The target is the DUF1987 domain-containing protein from Catalimonadaceae, here in a form that may be one domain of it.

Target sequence: MEPLQIAATPTSPEVQMNAQKGHFILRGVSDEEDALGFYFPLIQWMDNYVQHSQDHTTLDIQLKYFNTASAKALFEIVKRMGVLHKSGKNIEVNWFYDAEDPVLKEDIEQFADLTDVPINVTSGAQLS

Starting nanobody sequence: QVQLQESGGGLVQAGGSLRLSCTASGRTDDISFSGWFRQAPGKDREFVAAITRSDGITDNAGSVKGRFTISRDNAKNTVYLQMNSLKPEDTAVYYCAAVASYISDRGVPHFYWGQGTQVTVSS

In silico complex, binder last:
């Protein structure tokens, strides 16, 4: 399965999706007007990966900001991690957020509740 | 599972209009958002527009902004693409796509494509 790599822009995150390592990274800012279009190929990639996944899969999310459309797409990505989890595979979801944004923390906690996916939530200044 | 059927494609002169429809059947309550993509000969498939099922949030690619409008009719499980001020470069096969929420159904793919509908814009 080919890796999916997208360079960051000021309004869209860096993406690294590595099927061989079972390691996925989203980093930066997610504020595109066509955010659903940005995430469509990631979600399609995830659905293919789920069929032939590694025994352990890690998703690292380091988004300083995400708009409402991005939130809906991120929710679907986290649900795909939930598919692996329910099938008995090992997963790790690490979500790093800016400690000065309590609304963002609340959104992340809501994702965990709604998807029934354990999410490791970490605050830090590295999200400059 | 979800099946998608496009309609409304055809031949139109530059400056004209078309409305594409994408009707979903099956487990349509699982759809989170739908969209349109297009692929011209020799080019990669590209995003055109998307809409969320529940609250109607829309996204449009910059190349079609102001000319194309996506809308939905949830009662008919149908998403529309109104295409105005058509240009020859809009000539492509247009594909409907839908992202379903993956809930407890094992092995059921939640990302769905239609078969495509041809739009040809003559100069």
């Amino acid at each position: 399965m080919e890796p999916l790599q997208i360079a960051a822009t000021p309004t869209s995150p860096e993406v690294q999706m590595n099927a061989q390592k079972g390691h996925f990274i989203l980093r930066g800012v997610s504020d595109e007007e066509d955010a659903l279009g940005f995430y469509f190929p990631l979600i399609q990639w995830m659905d293919n990966y789920v069929q032939h996944s590694q025994d352990h899969t890690t998703l690292d999310i380091q988004l300083k900001y995400f708009n409402t459309a991005s939130a809906k797409a991120l929710f679907e990505i986290v649900k795909r991690m939930g598919v692996l989890h329910k099938s008995g595979k090992n997963i790790e979801v690490n979500w790093f957020y800016d400690a000065e944004d309590p609304v963002l923390k609340e959104d992340i906690e809501q994702f965990a509740d709604l998807t029934d996916v354990p999410i490791n939530v970490t605050s830090g200044a590295q999200l400059s | 599972q979800v099946q998608l059927q496009e309609s409304g494609g055809g031949l139109v002169q530059a400056g004209g209009s078309l409305r594409l429809s994408c009707t979903a059947s099956g487990r349509t309550d699982d759809i989170s958002f739908s969209g349109w993509f297009r692929q011209a000969p020799g080019k990669d498939r590209e995003f055109v527009a998307a809409i969320t099922r529940s609250d109607g949030i829309t996204d449009n690619a910059g190349s079609v902004k102001g000319r194309f409008t996506i809308s939905r009719d949830n009662a008919k499980n149908t998403v529309y693409l109104q295409m105005n001020s058509l240009k020859p470069e809009d000539t492509a096969v247009y594909y409907c796509a839908a992202v379903a929420s993956y809930i407890s159904d094992r092995g059921v793919p939640h990302f769905y494509w239609g078969q495509g509908t041809q739009v040809t814009v003559s100069s």

Everything below, structures and outcomes alike, is computed by a structural model; the effects are plausible, but none has been measured. Residues are numbered sequentially along each chain.

## V108L and H110G

The first mutant carries two substitutions in CDR3, V108L and H110G, and is predicted to bind better than the starting design. Val108 has no steady contact with the target, and neither does Leu108. At position 110, His makes only marginal contact with the target's Asp47 and Arg80, whereas Gly110 forms a backbone hydrogen bond to Asp47. The binder's Trp113 also gains a hydrogen bond to the target's Gln44. The new polar contacts probably help, though the two substitutions are not separated. Both are carried forward, and this mutant becomes the parent sequence.

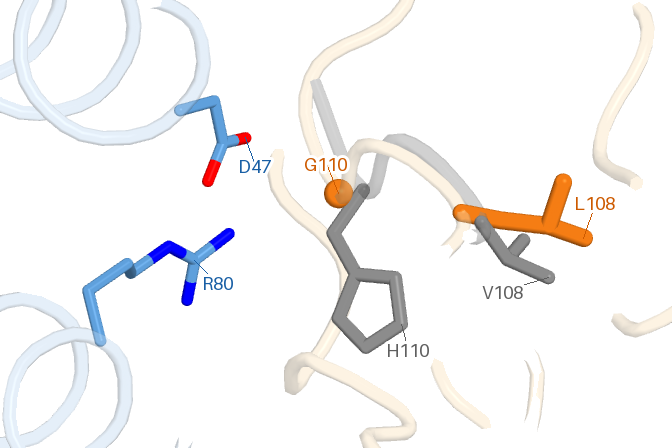
Close-up of V108L and H110G, with the old side chains in gray, the new ones in orange and the target's Asp47 and Arg80 in blue. These views use one predicted model apiece and draw its polar contacts as dashes; the text follows the consensus of the predictions, so the two can differ.

## D59L and G107A

The next mutant combines D59L in CDR2 with G107A in CDR3. The predicted effect is strongly negative, and the parent sequence stays as it was. In the parent, the Asp59 side chain hydrogen-bonds to the backbone of the target's Ala35 and Leu36 and packs against Glu33, Asp34 and Leu36. Gly107 lies at the edge, just reaching Gln51. With both changes, the model finds no reliable placement for the nanobody. Leucine cannot make hydrogen bonds through its side chain, which may be the main loss, but G107A is present too and could contribute.

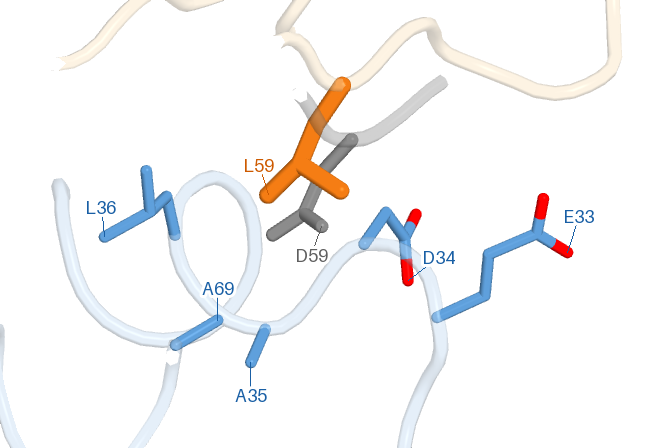
Close-up of D59L beside the target's Glu33, Asp34, Ala35, Leu36 and Ala69.

## S101R

S101R changes a small polar residue in CDR3 to a long, positively charged one. The mutant is a far poorer predicted binder than the parent sequence, which is kept. Ser101 hydrogen-bonds to the target's Glu76 and Lys79. Arg101 retains only a backbone hydrogen bond to Lys79, and the bond between Trp113 and the target's Gln44 disappears as well. Although Glu76 might be expected to attract arginine, Lys79 and Arg80 are also close by, and their like charge probably makes this an awkward place for it.

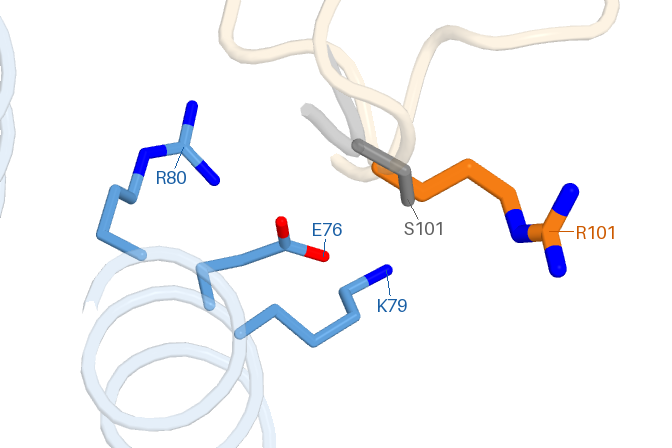
Close-up of S101R beside the target's Glu76, Lys79 and Arg80.

## G110Y

Here a single substitution, G110Y, puts a large aromatic side chain at the CDR3 position that now holds glycine. The mutant comes out behind in the prediction, so Gly110 remains. Its backbone hydrogen bond to the target's Asp47 is gone, and Tyr110 only grazes Asp47 and Arg80. Trp113 loses its hydrogen bond to Gln44. The binder's Tyr102 does gain packing against the target's Lys79 and Lys86, but this evidently does not compensate. The bulk of tyrosine is a likely reason that the closer glycine contact is lost.

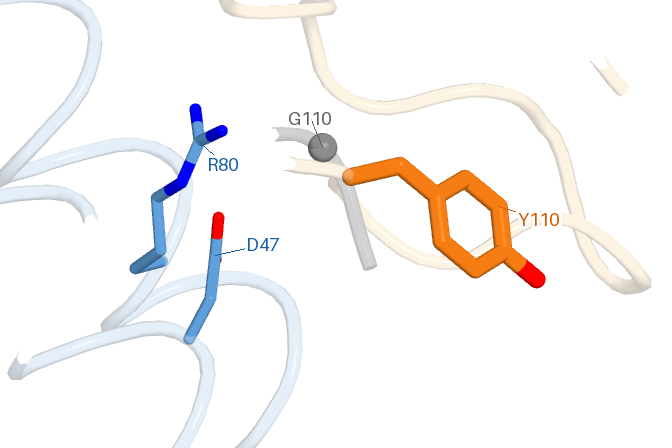
Close-up of G110Y beside the target's Asp47 and Arg80.

## I51L

I51L swaps one aliphatic residue for another of the same size in CDR2. The substitution is predicted to be harmful, and the parent sequence is retained. Neither Ile51 nor Leu51 does more than brush the target's Leu36, so the direct contacts do not explain the result. The differences appear elsewhere: Phe33 gains packing on the target's Glu76, while Ser32 loses its packing there and Trp113 loses its hydrogen bond to Gln44. The altered side-chain shape may disturb the loop slightly, but that remains a guess.

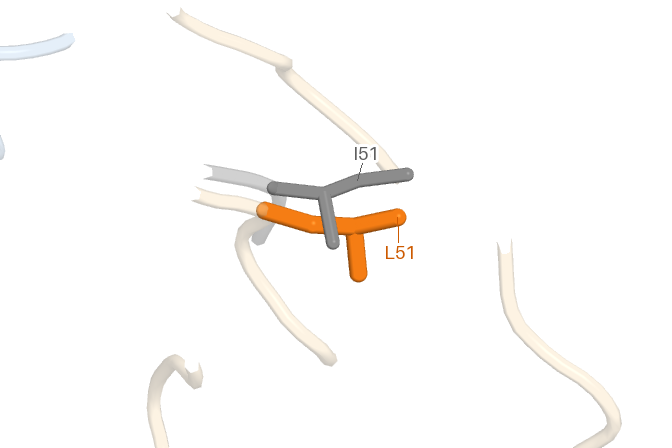
Close-up of I51L, where no target residue is close enough to be drawn.

## G110D

G110D returns to position 110 in CDR3, this time with a negatively charged side chain. It is expected to reduce affinity severely, and glycine is kept again. As with tyrosine, the backbone hydrogen bond to the target's Asp47 is lost, leaving slight contact with Asp47 and Arg80. The hydrogen bond from Trp113 to Gln44 goes too. Arg80 could in principle welcome an acid, but Asp47 carries the same charge as the new residue, and repulsion between the two is a reasonable explanation.

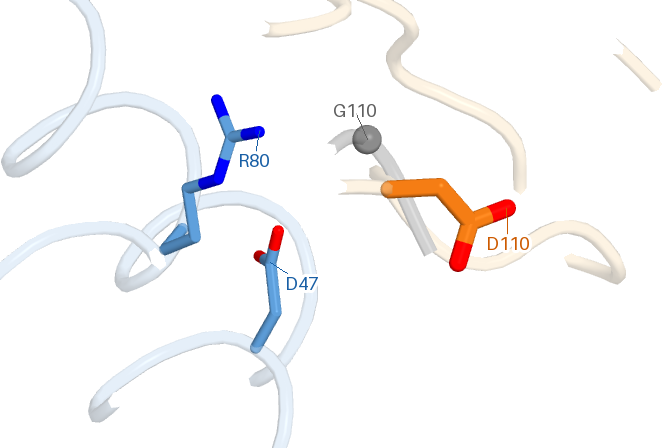
Close-up of G110D beside the target's Asp47 and Arg80.

## D59Q and F111W

This mutant pairs D59Q in CDR2 with F111W in CDR3. Together they are predicted to be harmful, and neither is carried forward. Gln59 keeps the side-chain hydrogen bonds to the backbone of the target's Ala35 and Leu36, adds one to that of Glu33, and also packs on Ala69. At position 111, Phe packs on Phe40, Ile43 and Gln44 and makes a backbone hydrogen bond to Asp47; Trp111 packs only on Gln44 and Asp47. Phe47 of the binder also loses its packing on the target's Phe40. The losses cluster around position 111, though this pair alone cannot assign the blame.

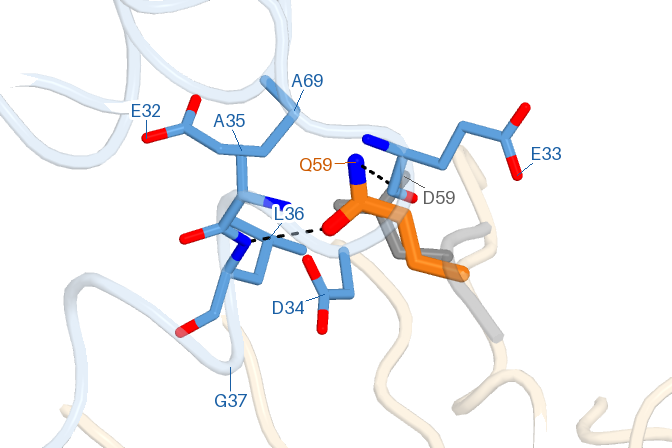
Close-up of D59Q beside the target's Glu32, Glu33, Asp34, Ala35, Leu36, Gly37 and Ala69.

## A97F and Y102H

Two CDR3 substitutions come together here, A97F and Y102H. The predicted effect is strongly negative, and the parent sequence stands. Ala97 barely reaches the target's Phe40, whereas Phe97 packs against it; meanwhile the binder's Phe33 and Phe47 lose their own packing on Phe40. Tyr102 packs on Arg80 and Val83, but His102 has no steady contact with the target. Phe111 also gives up its backbone hydrogen bond to Asp47. The larger side chain at 97 may crowd out its neighbors, but the share owed to each substitution is unknown.

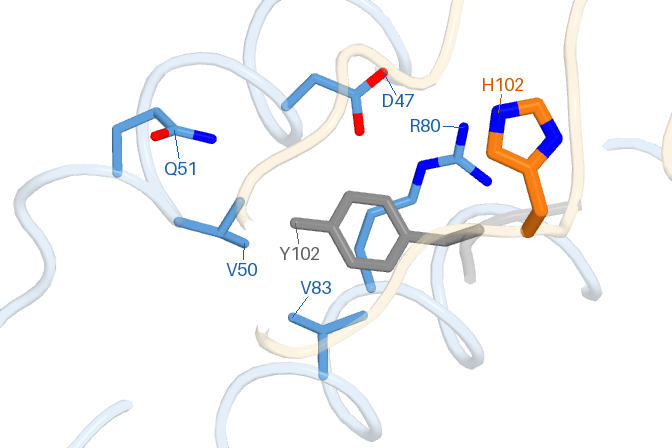
Close-up of Y102H beside the target's Asp47, Val50, Gln51, Arg80 and Val83.

## I57V

I57V trims a single carbon from a CDR2 side chain. Even so, the mutant is a poorer predicted binder, and isoleucine stays. Ile57 packs on the target's Thr68, while Val57 loses that contact and only touches Leu36 lightly. Trp113 again loses its hydrogen bond to Gln44. Valine is just as greasy in character but shorter, so the likeliest reading is that it no longer reaches far enough to cover Thr68.

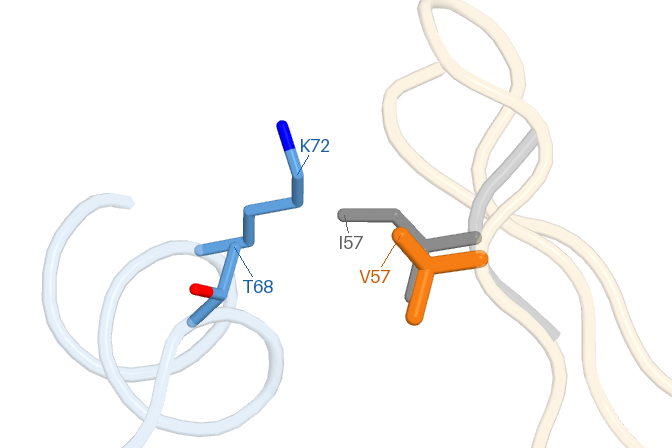
Close-up of I57V beside the target's Thr68 and Lys72.

## A50I

A50I enlarges a small CDR2 residue that faces the target. It is predicted to be very harmful, and the parent sequence does not change. Ala50 packs neatly on the target's Leu36, with Gly37 and Phe40 nearby. Once isoleucine takes its place, the model no longer gives a trustworthy arrangement of the two proteins. Since both residues are hydrophobic, size is the more probable problem: there seems to be little spare room between this part of CDR2 and the helix.

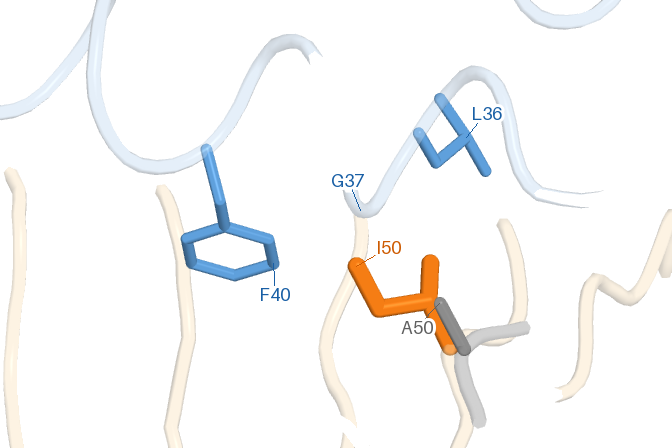
Close-up of A50I beside the target's Leu36, Gly37 and Phe40.

## F33L and T52P

The next mutant joins F33L in CDR1 to T52P in CDR2, and falls far behind in the prediction. Both are dropped. Phe33 packs on four target residues, Leu36, Phe40, Ile43 and Ala73; Leu33 holds on to only Leu36 and Phe40. Position 52 packs on Lys72 with either threonine or proline. Elsewhere, Ser32 loses its packing on Glu76 and Phe47 its packing on Phe40. The smaller, non-aromatic side chain at 33 probably covers less of the hydrophobic patch, although an effect of proline on the loop cannot be excluded.

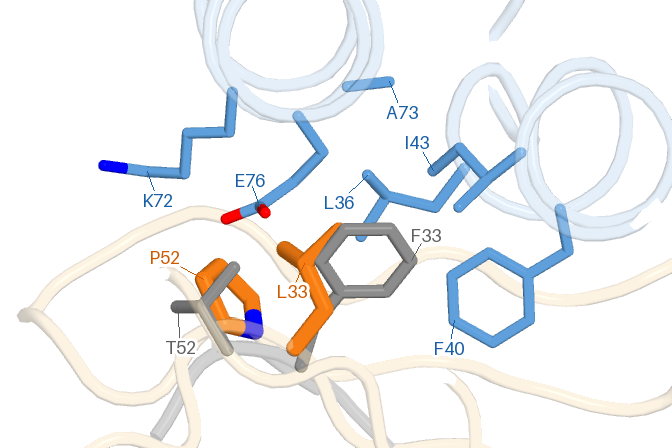
Close-up of F33L and T52P beside the target's Leu36, Phe40, Ile43, Lys72, Ala73 and Glu76.

## F33A

F33A tests position 33 on its own, cutting the aromatic side chain back to a methyl group. Affinity is expected to drop sharply, and Phe33 is retained. Its packing on the target's Leu36, Phe40, Ile43 and Ala73 has no counterpart in the mutant, for which no dependable pose emerges. With no second substitution to share the blame, the inference is fairly direct: alanine is too small to fill the space that phenylalanine occupies among these hydrophobic residues.

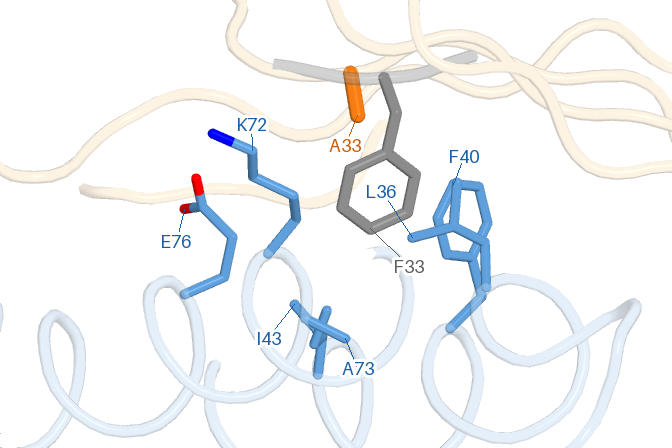
Close-up of F33A beside the target's Leu36, Phe40, Ile43, Lys72, Ala73 and Glu76.

## A97K and S101W

A97K and S101W, both in CDR3, make up this mutant. The prediction places it far behind the parent sequence, which is kept. Ala97 makes slight contact with the target's Phe40, and Ser101 hydrogen-bonds to Glu76 and Lys79. With both replaced, the position of the nanobody on the target becomes uncertain, so no new contacts can be trusted. Two small residues have given way to two large ones, and crowding is a plausible cause, but the pair leaves open which matters more.

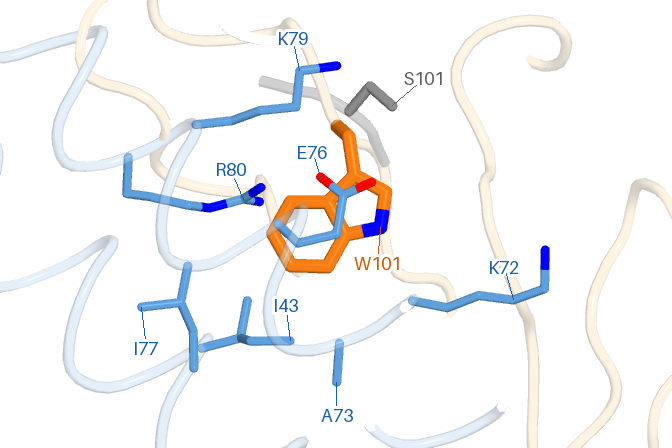
Close-up of S101W, with the variant laid onto the earlier design's pose, beside the target's Ile43, Lys72, Ala73, Glu76, Ile77, Lys79 and Arg80.

## F111W

F111W now appears alone, without the change at position 59. It is a much poorer predicted binder, and is not adopted. Phe111 packs on the target's Phe40, Ile43 and Gln44 and makes a backbone hydrogen bond to Asp47; for the tryptophan mutant, the model offers no pose worth interpreting. Tryptophan is aromatic like phenylalanine but larger, so excess size is the likely fault. The earlier pair with D59Q fared less badly than this, which hints that glutamine at 59 is not what held that pair back.

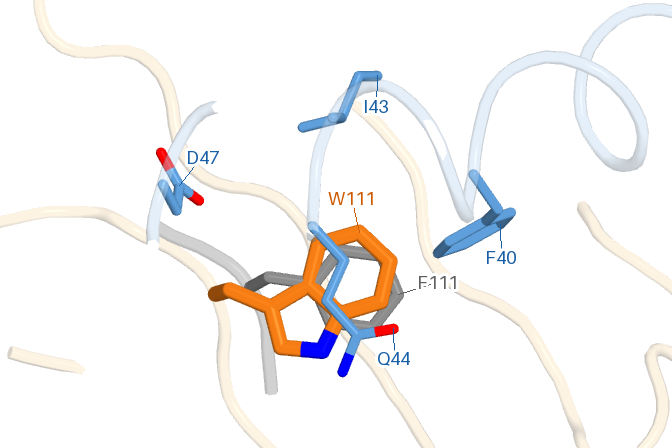
Close-up of F111W beside the target's Phe40, Ile43, Gln44 and Asp47.

## F33P and S34Q

F33P and S34Q alter two adjacent residues in CDR1. The combined effect is predicted to be strongly negative, and the parent sequence remains in place. Phe33 supplies the packing on the target's Leu36, Phe40, Ile43 and Ala73, while Ser34 only skims Phe40. The mutant has no well-defined pose. Proline lacks the aromatic ring that fills this patch, in keeping with the result for alanine, but the contribution of Gln34 is not isolated.

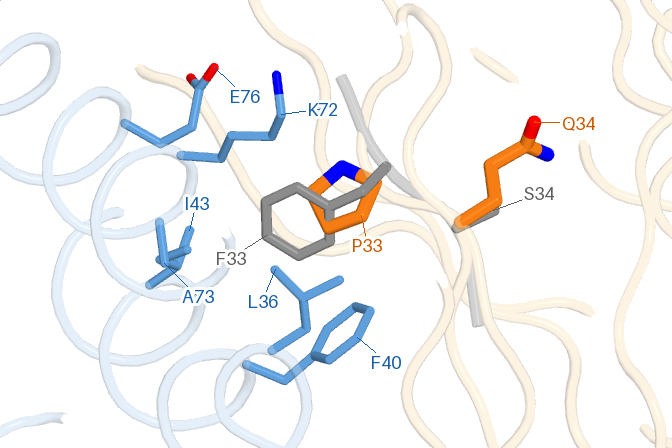
Close-up of F33P and S34Q, with the variant laid onto the earlier design's pose, beside the target's Leu36, Phe40, Ile43, Lys72, Ala73 and Glu76.

## A100S

A100S adds a hydroxyl group to a small CDR3 residue. The mutant comes out ahead in the prediction, so Ser100 joins Leu108 and Gly110 in the parent sequence. The backbone hydrogen bond from position 100 to the target's Arg80 is the same before and after. The one recorded gain is next door, where the binder's Ile103 now packs on the target's Val83. That extra hydrophobic contact may help, but how the serine brings it about is not evident from the contacts.

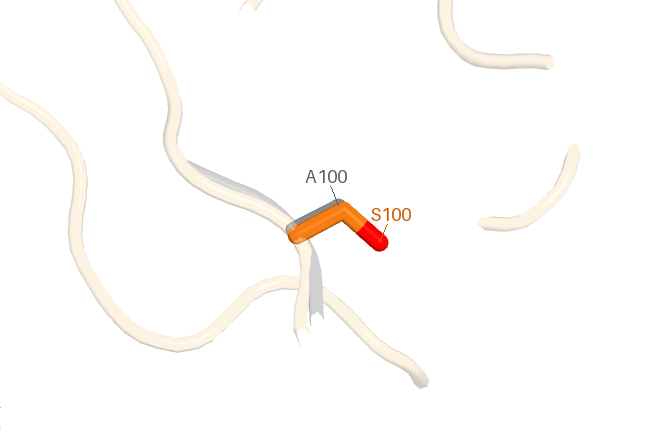
Close-up of A100S, where no target residue is close enough to be drawn.

## F111T

F111T replaces the aromatic residue at position 111 with a small, partly polar one. It is predicted to be helpful, and Thr111 is carried forward. Thr111 still packs on the target's Phe40, Ile43 and Gln44 and keeps the backbone hydrogen bond to Asp47. Around it, Ile57 gains packing on Lys72 and Trp113 on Phe40, while Phe33 loses contact with Phe40 and Ala73, and Phe47 with Phe40. With gains and losses both present, the contacts do not settle the matter; a smaller side chain may simply fit better here, as the failure of tryptophan also suggests.

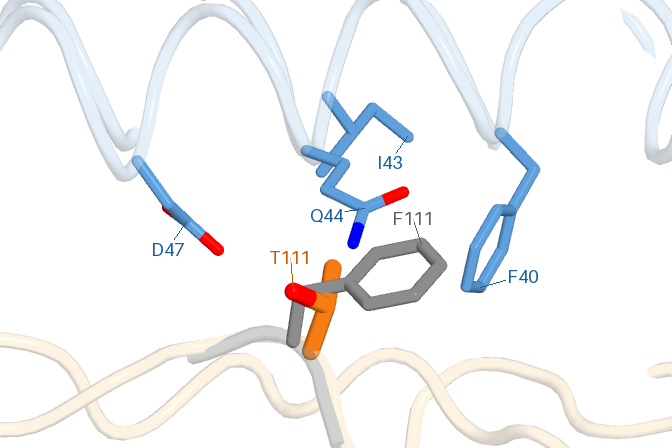
Close-up of F111T beside the target's Phe40, Ile43, Gln44 and Asp47.

This last mutant is the overall best, and is predicted to bind far better than the starting design. It carries V108L, H110G, A100S and F111T.

Final nanobody sequence: QVQLQESGGGLVQAGGSLRLSCTASGRTDDISFSGWFRQAPGKDREFVAAITRSDGITDNAGSVKGRFTISRDNAKNTVYLQMNSLKPEDTAVYYCAAVSSYISDRGLPGTYWGQGTQVTVSS

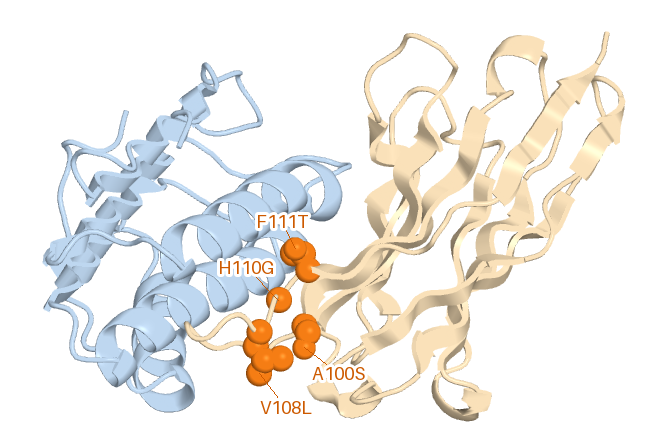
The whole final complex, with the target in pale blue, the nanobody in pale orange and the side chains that differ from the start as orange spheres.

## What this target wants from a binder

The predictions favor a nanobody that covers the hydrophobic helix surface around Leu36, Phe40 and Ile43 and makes polar contacts at its edges. Position 33 calls for phenylalanine: alanine alone fails badly, and leucine and proline fail in combinations. Position 50 should stay small, and position 57 favors isoleucine over the shorter valine. Isoleucine is also preferred at 51, for reasons the contacts leave unclear.

Position 59 appears to need a side chain that can hydrogen-bond to the backbone of Ala35 and Leu36. Aspartate does this and glutamine can, though each replacement was tried only alongside another change. In CDR3, a small polar serine suits position 101 beside Glu76 and Lys79, and serine is favored over alanine at 100. Glycine is the best choice seen at 110, where its backbone meets Asp47; threonine is favored over phenylalanine at 111, and phenylalanine over tryptophan.

The predictions advise against bulk at 50, 110 and 111, arginine at 101, and a negative charge at 110 near Asp47. Large residues at 97 are also suspect, but were never tested alone. The salt bridges from the binder's Asp55 to Lys72 and from its Lys65 to Glu33 persist in the final model and seem worth keeping, although neither was put to the test.